The target is a DUF3887 domain-containing protein from Sphingobacterium.

Target sequence: MKEFQRFFNEKKSDEIYRRLSAIYQAKISKEKFSLGMRKFVANVGLMQYFSFVDSASSGYNYTIKFENSDQLFSFLLNNEKQVLRMNFKEGA

Starting minibinder sequence: SDLLVTVEKTEDYDLVTIRDADDPSIVYDTLRIWYFSHGPLYVKIRDKDGNILELIFEWSDDGNKLIITDDGKEYIVNLDEDPPTVEVVILPN

Here is the predicted structure of the unmutated complex.
Amino acid sequence: MKEFQRFFNEKKSDEIYRRLSAIYQAKISKEKFSLGMRKFVANVGLMQYFSFVDSASSGYNYTIKFENSDQLFSFLLNNEKQVLRMNFKEGA
Amino acid sequence: SDLLVTVEKTEDYDLVTIRDADDPSIVYDTLRIWYFSHGPLYVKIRDKDGNILELIFEWSDDGNKLIITDDGKEYIVNLDEDPPTVEVVILPN
Repeated sequence: MKEFQRFFNEKKSDEIYRRLSAIYQAKISKEKFSLGMRKFVANVGLMQYFSFVDSASSGYNYTIKFENSDQLFSFLLNNEKQVLRMNFKEGA
Repeated sequence: SDLLVTVEKTEDYDLVTIRDADDPSIVYDTLRIWYFSHGPLYVKIRDKDGNILELIFEWSDDGNKLIITDDGKEYIVNLDEDPPTVEVVILPN
């Protein structure tokens, strides 16, 4: 999470994209991923804090406080520490 | 409770709104699902009667459908239609 926060705040979406699994990368090009991430950052602002919530069969879950929004963040890694999935959801 | 699900596609995300089917003025949740994200999404809501509904959002392999599962009920969103349409399927037990 600390590395993700750094890449997120520094707008290094290419570094985040390199951490995606091949299956994930097959679903979205680097250019589309970077554009989407840039627009998401513009909407929510910089990541200020994150707190671990739990780990379940759905993956690892965090609460994240952004400048303009609170989000629930979920991600799942494969055995090679590549991201199989990730999702953001506005706080419940 | 039965849900009313609506989806609006934007340039950057799908806007999903979950309401009560009998009283659509009751909004249980509004979500932005950003297109750069991937994989199942898990959403928990409390309906007007206090029941906890645990929703699972999954996309078809081609990305043309969003399937929202509430225990024995599926809300199938056809994302390739404009506006997106929603079908409700009740799964047998």

All structures and binding effects described here are computed rather than measured.

The first step mutates the starting binder, our initial reference: Arg32 to Lys, His38 to Gln, Pro40 to Phe and Tyr42 to Ser. On the target, Arg32 forms a salt bridge with Glu90, His38 packs against Tyr24 and Lys27, Pro40 meets Arg85, and Tyr42 meets Ser58. The mutations are predicted to destabilize the complex. No reliable pose emerges, so the cause cannot be traced.

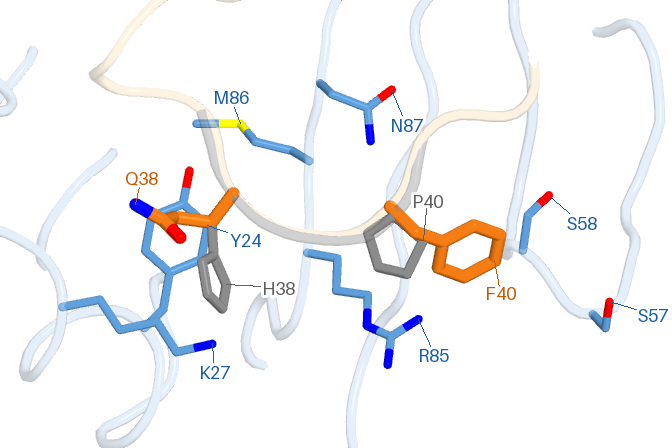
His38 to Gln and Pro40 to Phe near target Tyr24, Lys27 and Arg85, with old side chains gray, new ones orange and target residues blue. Each close-up shows one of several predicted models, with close polar atoms joined by dashes; the text follows the consensus of the predictions, so the two can differ.

The next step changes Glu11 to Asp and Phe36 to His. Glu11 pairs with target Lys39, while Phe36 sits in a loop and nestles among target Phe33, Gly36, Met37, Phe40 and Phe88. Predicted binding weakens sharply. The pose is uncertain, but a polar histidine would plausibly suit this greasy pocket poorly.

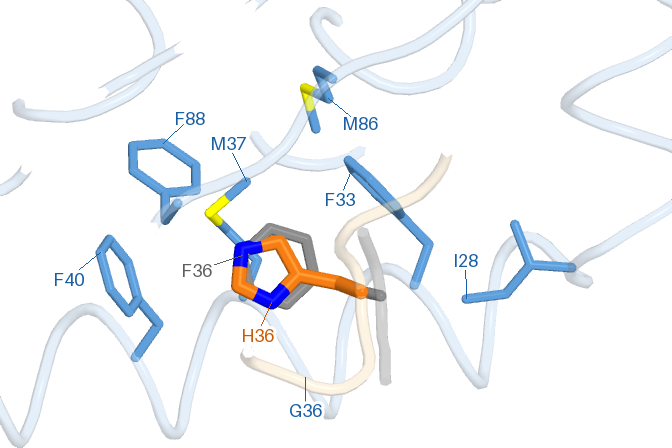
Phe36 to His among target Phe33, Met37, Phe40 and Phe88.

Arg32 to Gln, Phe36 to Leu, His38 to Glu and Pro40 to Val come next, replacing the residues that meet target Glu90, the hydrophobic pocket, Tyr24 and Arg85, respectively. Much of the predicted affinity is lost. The model cannot place this binder reliably; removing a positive charge and two aromatic rings may be too much at once.

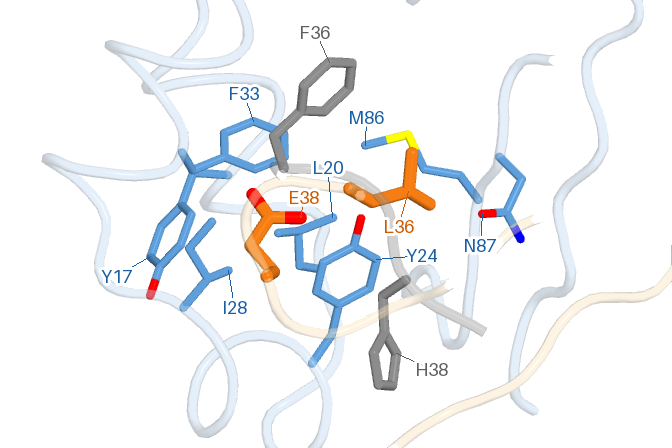
Phe36 to Leu and His38 to Glu, overlaid on the reference pose near target Tyr24, Phe33 and Met86.

Another step combines Arg32 to His, Trp34 to Met, His38 to Asn and Pro40 to His. Trp34 lies on a binder strand against the target helix bearing Lys39, Phe40 and Asn43, and the others touch target Glu90, Tyr24 and Arg85. The set produces a large loss in computed binding. Without a trustworthy pose, losing the broad tryptophan surface is just one possible cause.

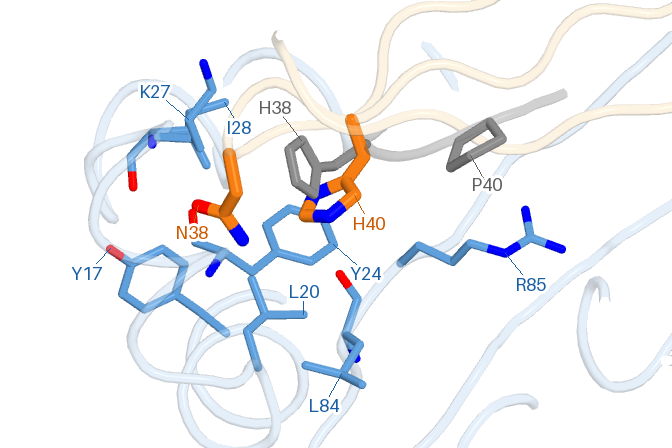
His38 to Asn and Pro40 to His, superimposed on the reference pose near target Tyr24, Lys27 and Arg85.

His38 to Tyr is then paired with Trp59 to Tyr. Besides its packing, His38 makes backbone hydrogen bonds with target Tyr24 and Met86; Trp59 has no stable target contact. This binder is improved in predicted binding and becomes the reference, with both mutations carried forward. Tyr38 keeps those contacts and also reaches target Ile23, although binder Leu31 slips off target Lys89. The larger ring probably covers the target helix better, but Tyr59, still out of contact, could contribute indirectly.

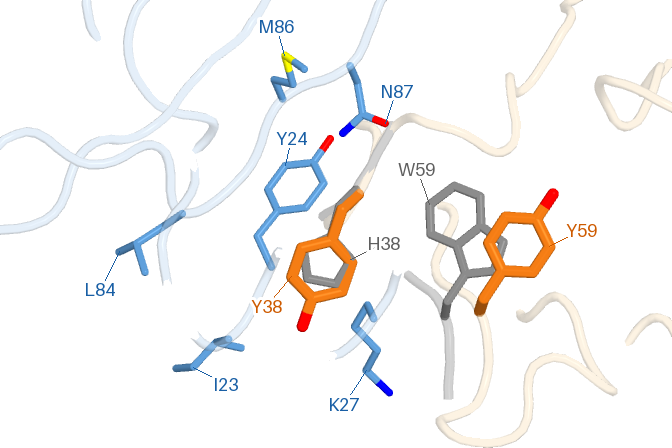
His38 to Tyr and Trp59 to Tyr, with target Ile23, Tyr24, Lys27 and Met86.

The following step makes Glu11 to Met, Asp29 to Glu, Arg32 to Ile and Phe36 to Leu. The first three form salt bridges with target Lys39, Lys89 and Glu90, and Phe36 fills the pocket, now touching target Met86 too. The modelled complex is strongly destabilized. No dependable pose results, though two charge pairs are removed and leucine may underfill the pocket.

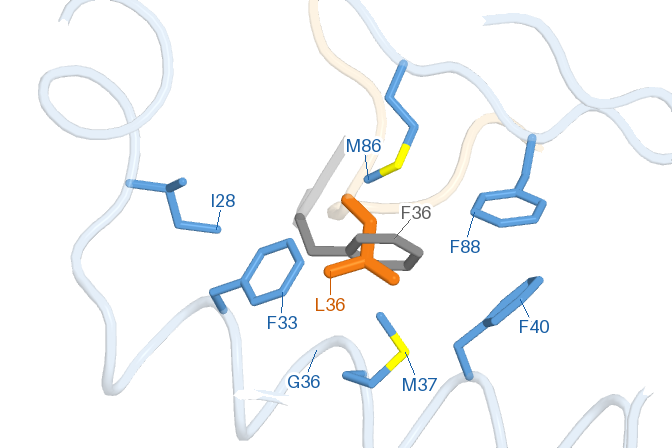
Phe36 to Leu beside target Phe33, Met37, Phe40 and Phe88.

Next are Trp34 to Tyr and Val43 to Gln, at strand positions that pack against the target's Lys39, Phe40 and Asn43, and its Lys89, respectively. Binding is predicted to weaken. Gln43 still meets Lys89, but Tyr34 retains only Phe40, and binder Arg32 loses its backbone hydrogen bond to target Glu90. A single ring seems too small to span this stretch of helix.

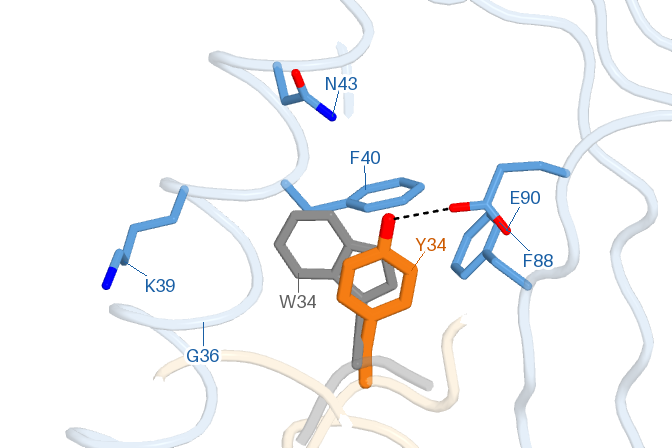
Trp34 to Tyr near target Lys39, Phe40 and Asn43.

Asp12 to Glu, Arg32 to Asn, Tyr35 to Leu and Tyr38 to Met follow. Asp12 pairs with target Lys39, Arg32 pairs with target Glu90, Tyr35 grazes target Ile28, and Tyr38 covers target Ile23, Tyr24 and Lys27. Predicted affinity is lost. Glu12 and Leu35 preserve their contacts, but Asn32 gives up Glu90 and Met38 trades Ile23 for Arg85. Binder Ser37 and Gly39 also lose hydrogen bonds to target Asn87. These losses apparently outweigh a new salt bridge from binder Asp61 to Lys27.

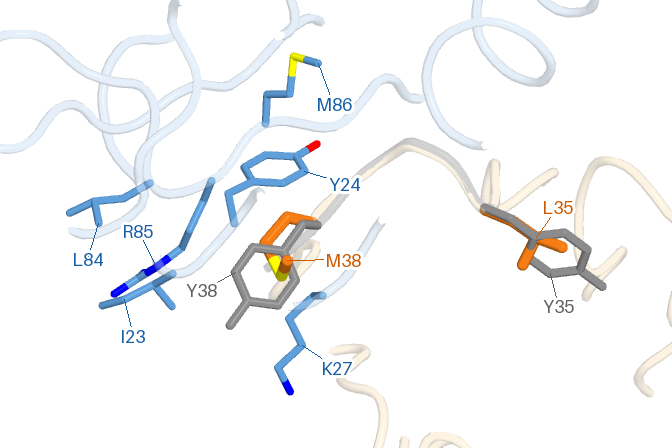
Tyr38 to Met and Tyr35 to Leu, with target Ile23, Tyr24, Lys27 and Arg85.

Two loop mutations come next, Asp12 to Leu and Gly39 to Leu. Asp12 packs and pairs with target Lys39, and the Gly39 backbone hydrogen-bonds to target Asn87. The pair produces a loss in computed binding. Leu12 still touches the lysine, but the salt bridges from both position 12 and binder Glu11 disappear. Leu39 and binder Ser37 lose their bonds to Asn87, though binder Tyr38 gains one. Lost charge pairing and a loop less comfortable without glycine are both plausible causes.

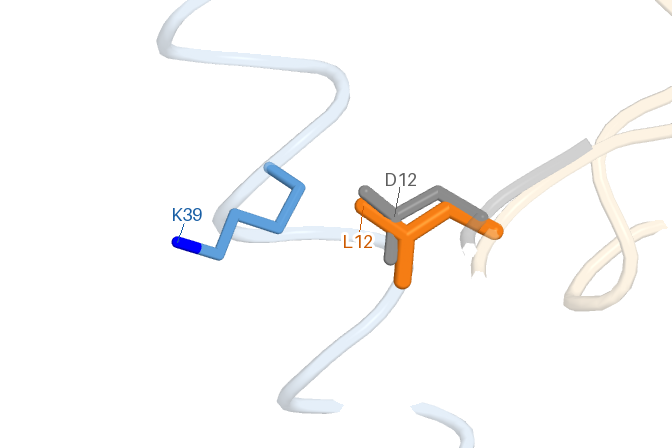
Asp12 to Leu beside target Lys39.

The next step takes Glu11 to Met and Phe36 to Trp, altering a partner of target Lys39 and the pocket residue. The binder is essentially unchanged in predicted binding, so the reference stays. Met11 leaves the target and binder Arg32 loses its backbone bond to target Glu90, while Trp36 keeps the pocket contacts and adds target Phe8. The pocket appears to accept a larger aromatic, whose extra packing may offset those losses.

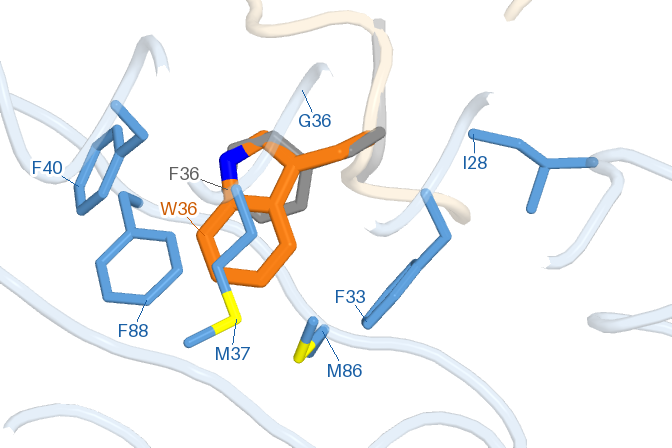
Phe36 to Trp among target Phe33, Met37, Phe40 and Phe88.

Leu31 to Phe is combined with Ser37 to Gly. Leu31, on a strand, only brushes target Glu90, and Ser37 packs against and hydrogen-bonds to target Asn87. The mutations are predicted to stabilize the complex, and both enter the reference. Phe31 packs against target Lys89, probably along its hydrocarbon stem. Gly37 makes only faint contact, but binder Tyr38 gains a backbone hydrogen bond to Asn87. Glycine may let the loop settle closer, though the two effects cannot be separated.

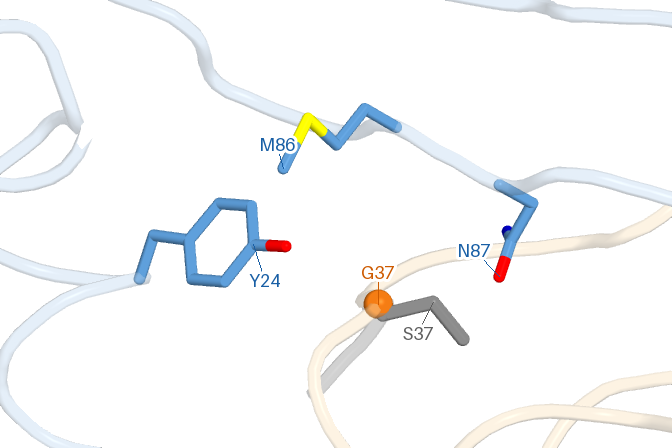
Ser37 to Gly near target Tyr24, Met86 and Asn87.

Thr30 to Glu and Glu81 to Ser alter a strand residue and a loop residue with no lasting target contact. Predicted binding holds steady, and neither is kept. The new side chains also stay clear of the target, which likely explains the indifference.

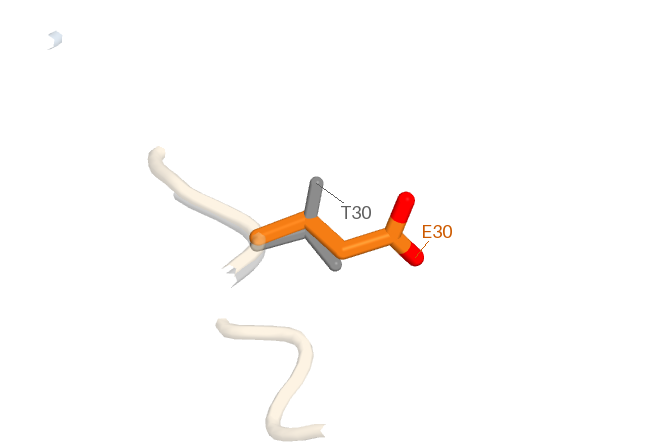
Thr30 to Glu, with no target residue near enough to draw.

Thr30 to Lys, Gly37 to Val, Tyr38 to Ile and Ile45 to Val come together. Thr30 and Ile45 lie off the interface, Gly37 skims target Tyr24, Met86 and Asn87, and Tyr38 covers target Ile23, Tyr24 and Lys27. Computed affinity is neither gained nor lost, and the reference stands. Val37 packs against target Met86, Asn87 and Phe88, while binder Phe36 loses Met86 and Phe88. Ile38 swaps target Ile23 for Ile28, and the backbone bonds from positions 38 and 40 to Asn87 go. The gains and losses seem to cancel.

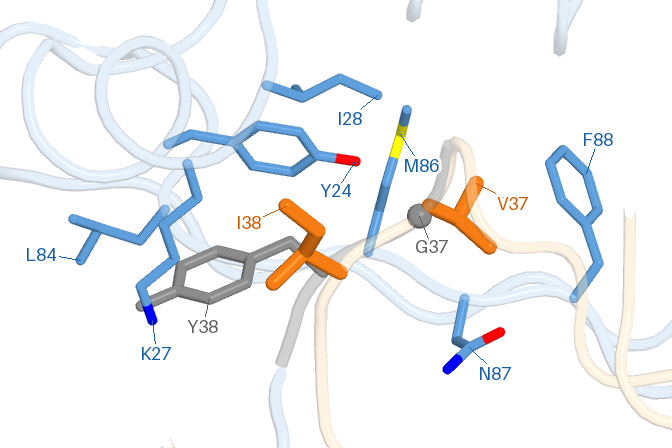
Tyr38 to Ile and Gly37 to Val near target Tyr24, Ile28, Met86 and Phe88.

Asp14 to Val and Ile33 to Phe change two strand residues that have no persistent target contact. They produce no net change in predicted binding and are not adopted here. Val14 stays out of contact and Phe33 merely grazes target Asn87, probably too little to matter.

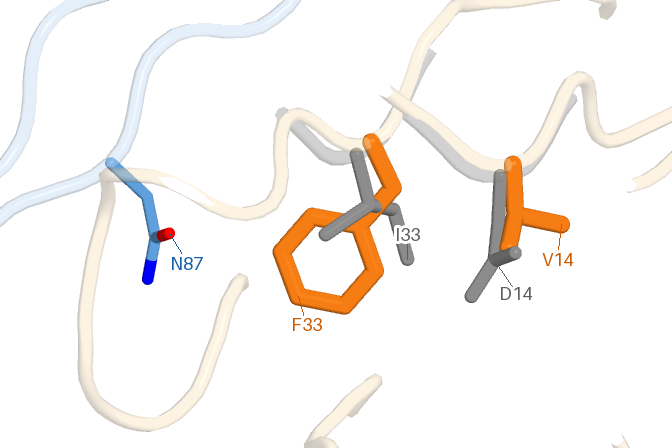
Ile33 to Phe and Asp14 to Val, with target Asn87.

The next step is Arg32 to Glu, Tyr38 to Phe, Leu41 to Arg and Asp61 to Leu. On the target, Arg32 pairs with Glu90, Tyr38 covers Ile23, Tyr24 and Lys27, Leu41 packs against Asn87 and Lys89, and Asp61 makes a backbone hydrogen bond with Lys27. The binder is severely impaired in predicted binding. Its pose is unresolved, but Glu32 near Glu90 and Arg41 near Lys89 would both bring like charges together.

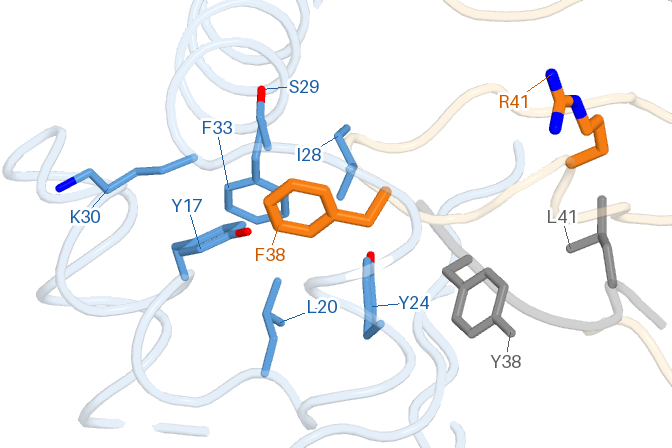
Tyr38 to Phe and Leu41 to Arg, laid onto the reference pose near target Tyr24, Ile28 and Phe33.

Tyr35 to Val and Leu41 to Asp replace a light touch on target Ile28 and packing against target Asn87 and Lys89. The modelled complex is greatly destabilized. Val35 loses contact, while Asp41 gains a salt bridge to Lys89 and a hydrogen bond to target Ser74. Binder Arg32 and Trp34 form new backbone pairings with the target strand, but binder Asp29 and Phe31 both lose Lys89. The contacts do not readily explain so large a drop; Asp41 may displace better partners of the lysine.

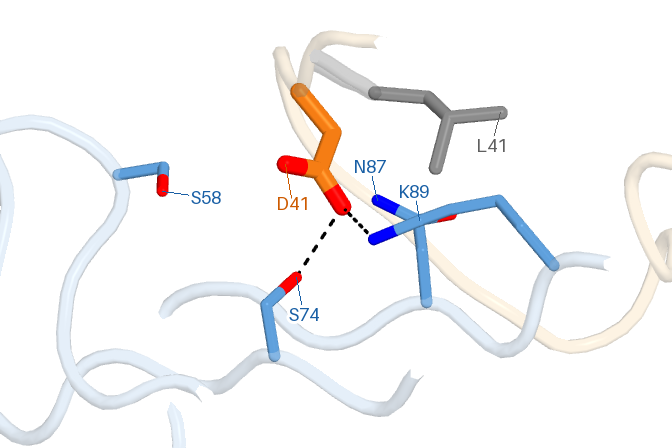
Leu41 to Asp near target Ser74, Asn87 and Lys89.

Arg32 to Tyr and Phe36 to Ile alter the partner of target Glu90 and the pocket residue. Predicted binding weakens greatly. Tyr32 only skims target Phe88 and Glu90, and Ile36 keeps target Phe33, Gly36, Met37 and Phe40 but misses Met86 and Phe88. A lost salt bridge and a partly filled pocket probably both contribute.

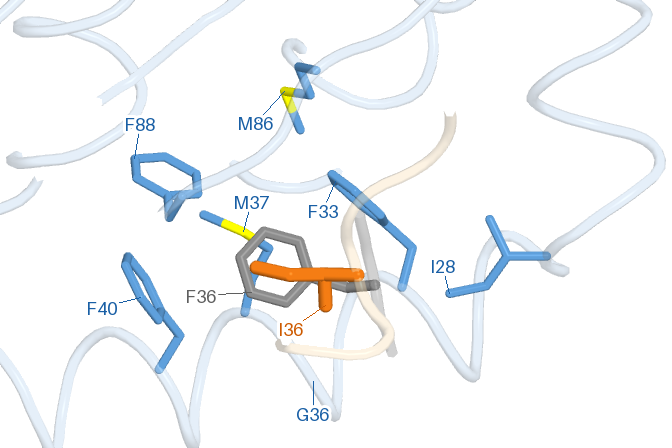
Phe36 to Ile among target Phe33, Phe40, Met86 and Phe88.

Asp14 to Val and Ile33 to Phe return, joined by Asp70 to Phe and Lys73 to Asn. All four original residues sit on strands without steady target contact. Predicted affinity is gained, and all four mutations enter the reference. Only Phe33 touches the target, faintly at Asn87, so contacts do not explain the gain. Since the first pair was neutral alone, Phe70 or Asn73 seems to be needed, perhaps acting through the binder's own fold.

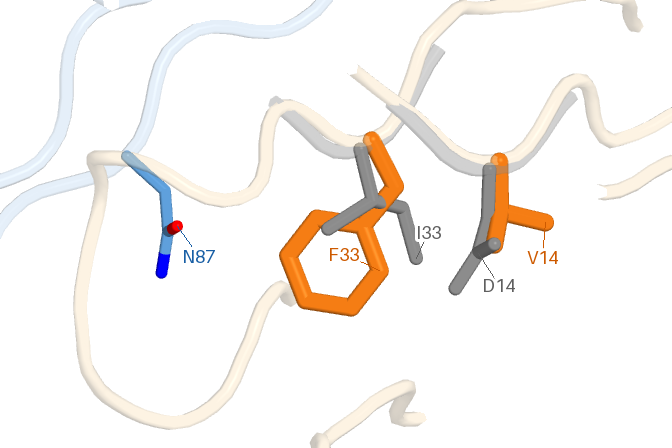
Ile33 to Phe and Asp14 to Val, shown with target Asn87.

This reference is the best design overall, with a confidently modelled interface and much better predicted binding than the start. It carries Val14, Phe31, Phe33, Gly37, Tyr38, Tyr59, Phe70 and Asn73.

Final sequence: SDLLVTVEKTEDYVLVTIRDADDPSIVYDTFRFWYFGYGPLYVKIRDKDGNILELIFEYSDDGNKLIITFDGNEYIVNLDEDPPTVEVVILPN

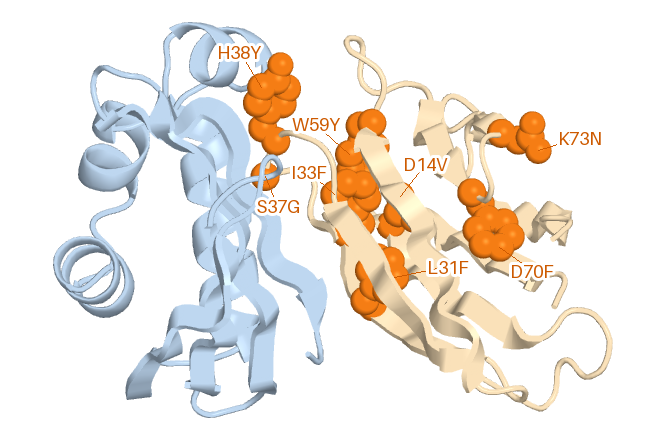
The final complex, with the target pale blue, the binder pale orange and side chains that differ from the start as orange spheres.

The predictions favor a large aromatic at binder position 36, Phe or Trp, in the pocket around target Phe33, Met37, Phe40 and Phe88. They favor Trp34 across target Lys39, Phe40 and Asn43, and Tyr38 over target Ile23, Tyr24 and Lys27, although Ile38 is tolerated alongside Val37. The binder loop from Gly37 to Pro40 does well with its backbone bonded to target Met86 and Asn87. Around this core, the preferred binder has Arg32 facing target Glu90, acids at 11 and 12 facing target Lys39, and Asp29, Phe31, Leu41 and Val43 surrounding target Lys89.

The predictions disfavor variants that replace Arg32, shrink Trp34, put His, Leu or Ile at 36, put Leu at 12 and 39, or place a charge at 41. Each of these comes with other mutations, so individual blame remains an inference.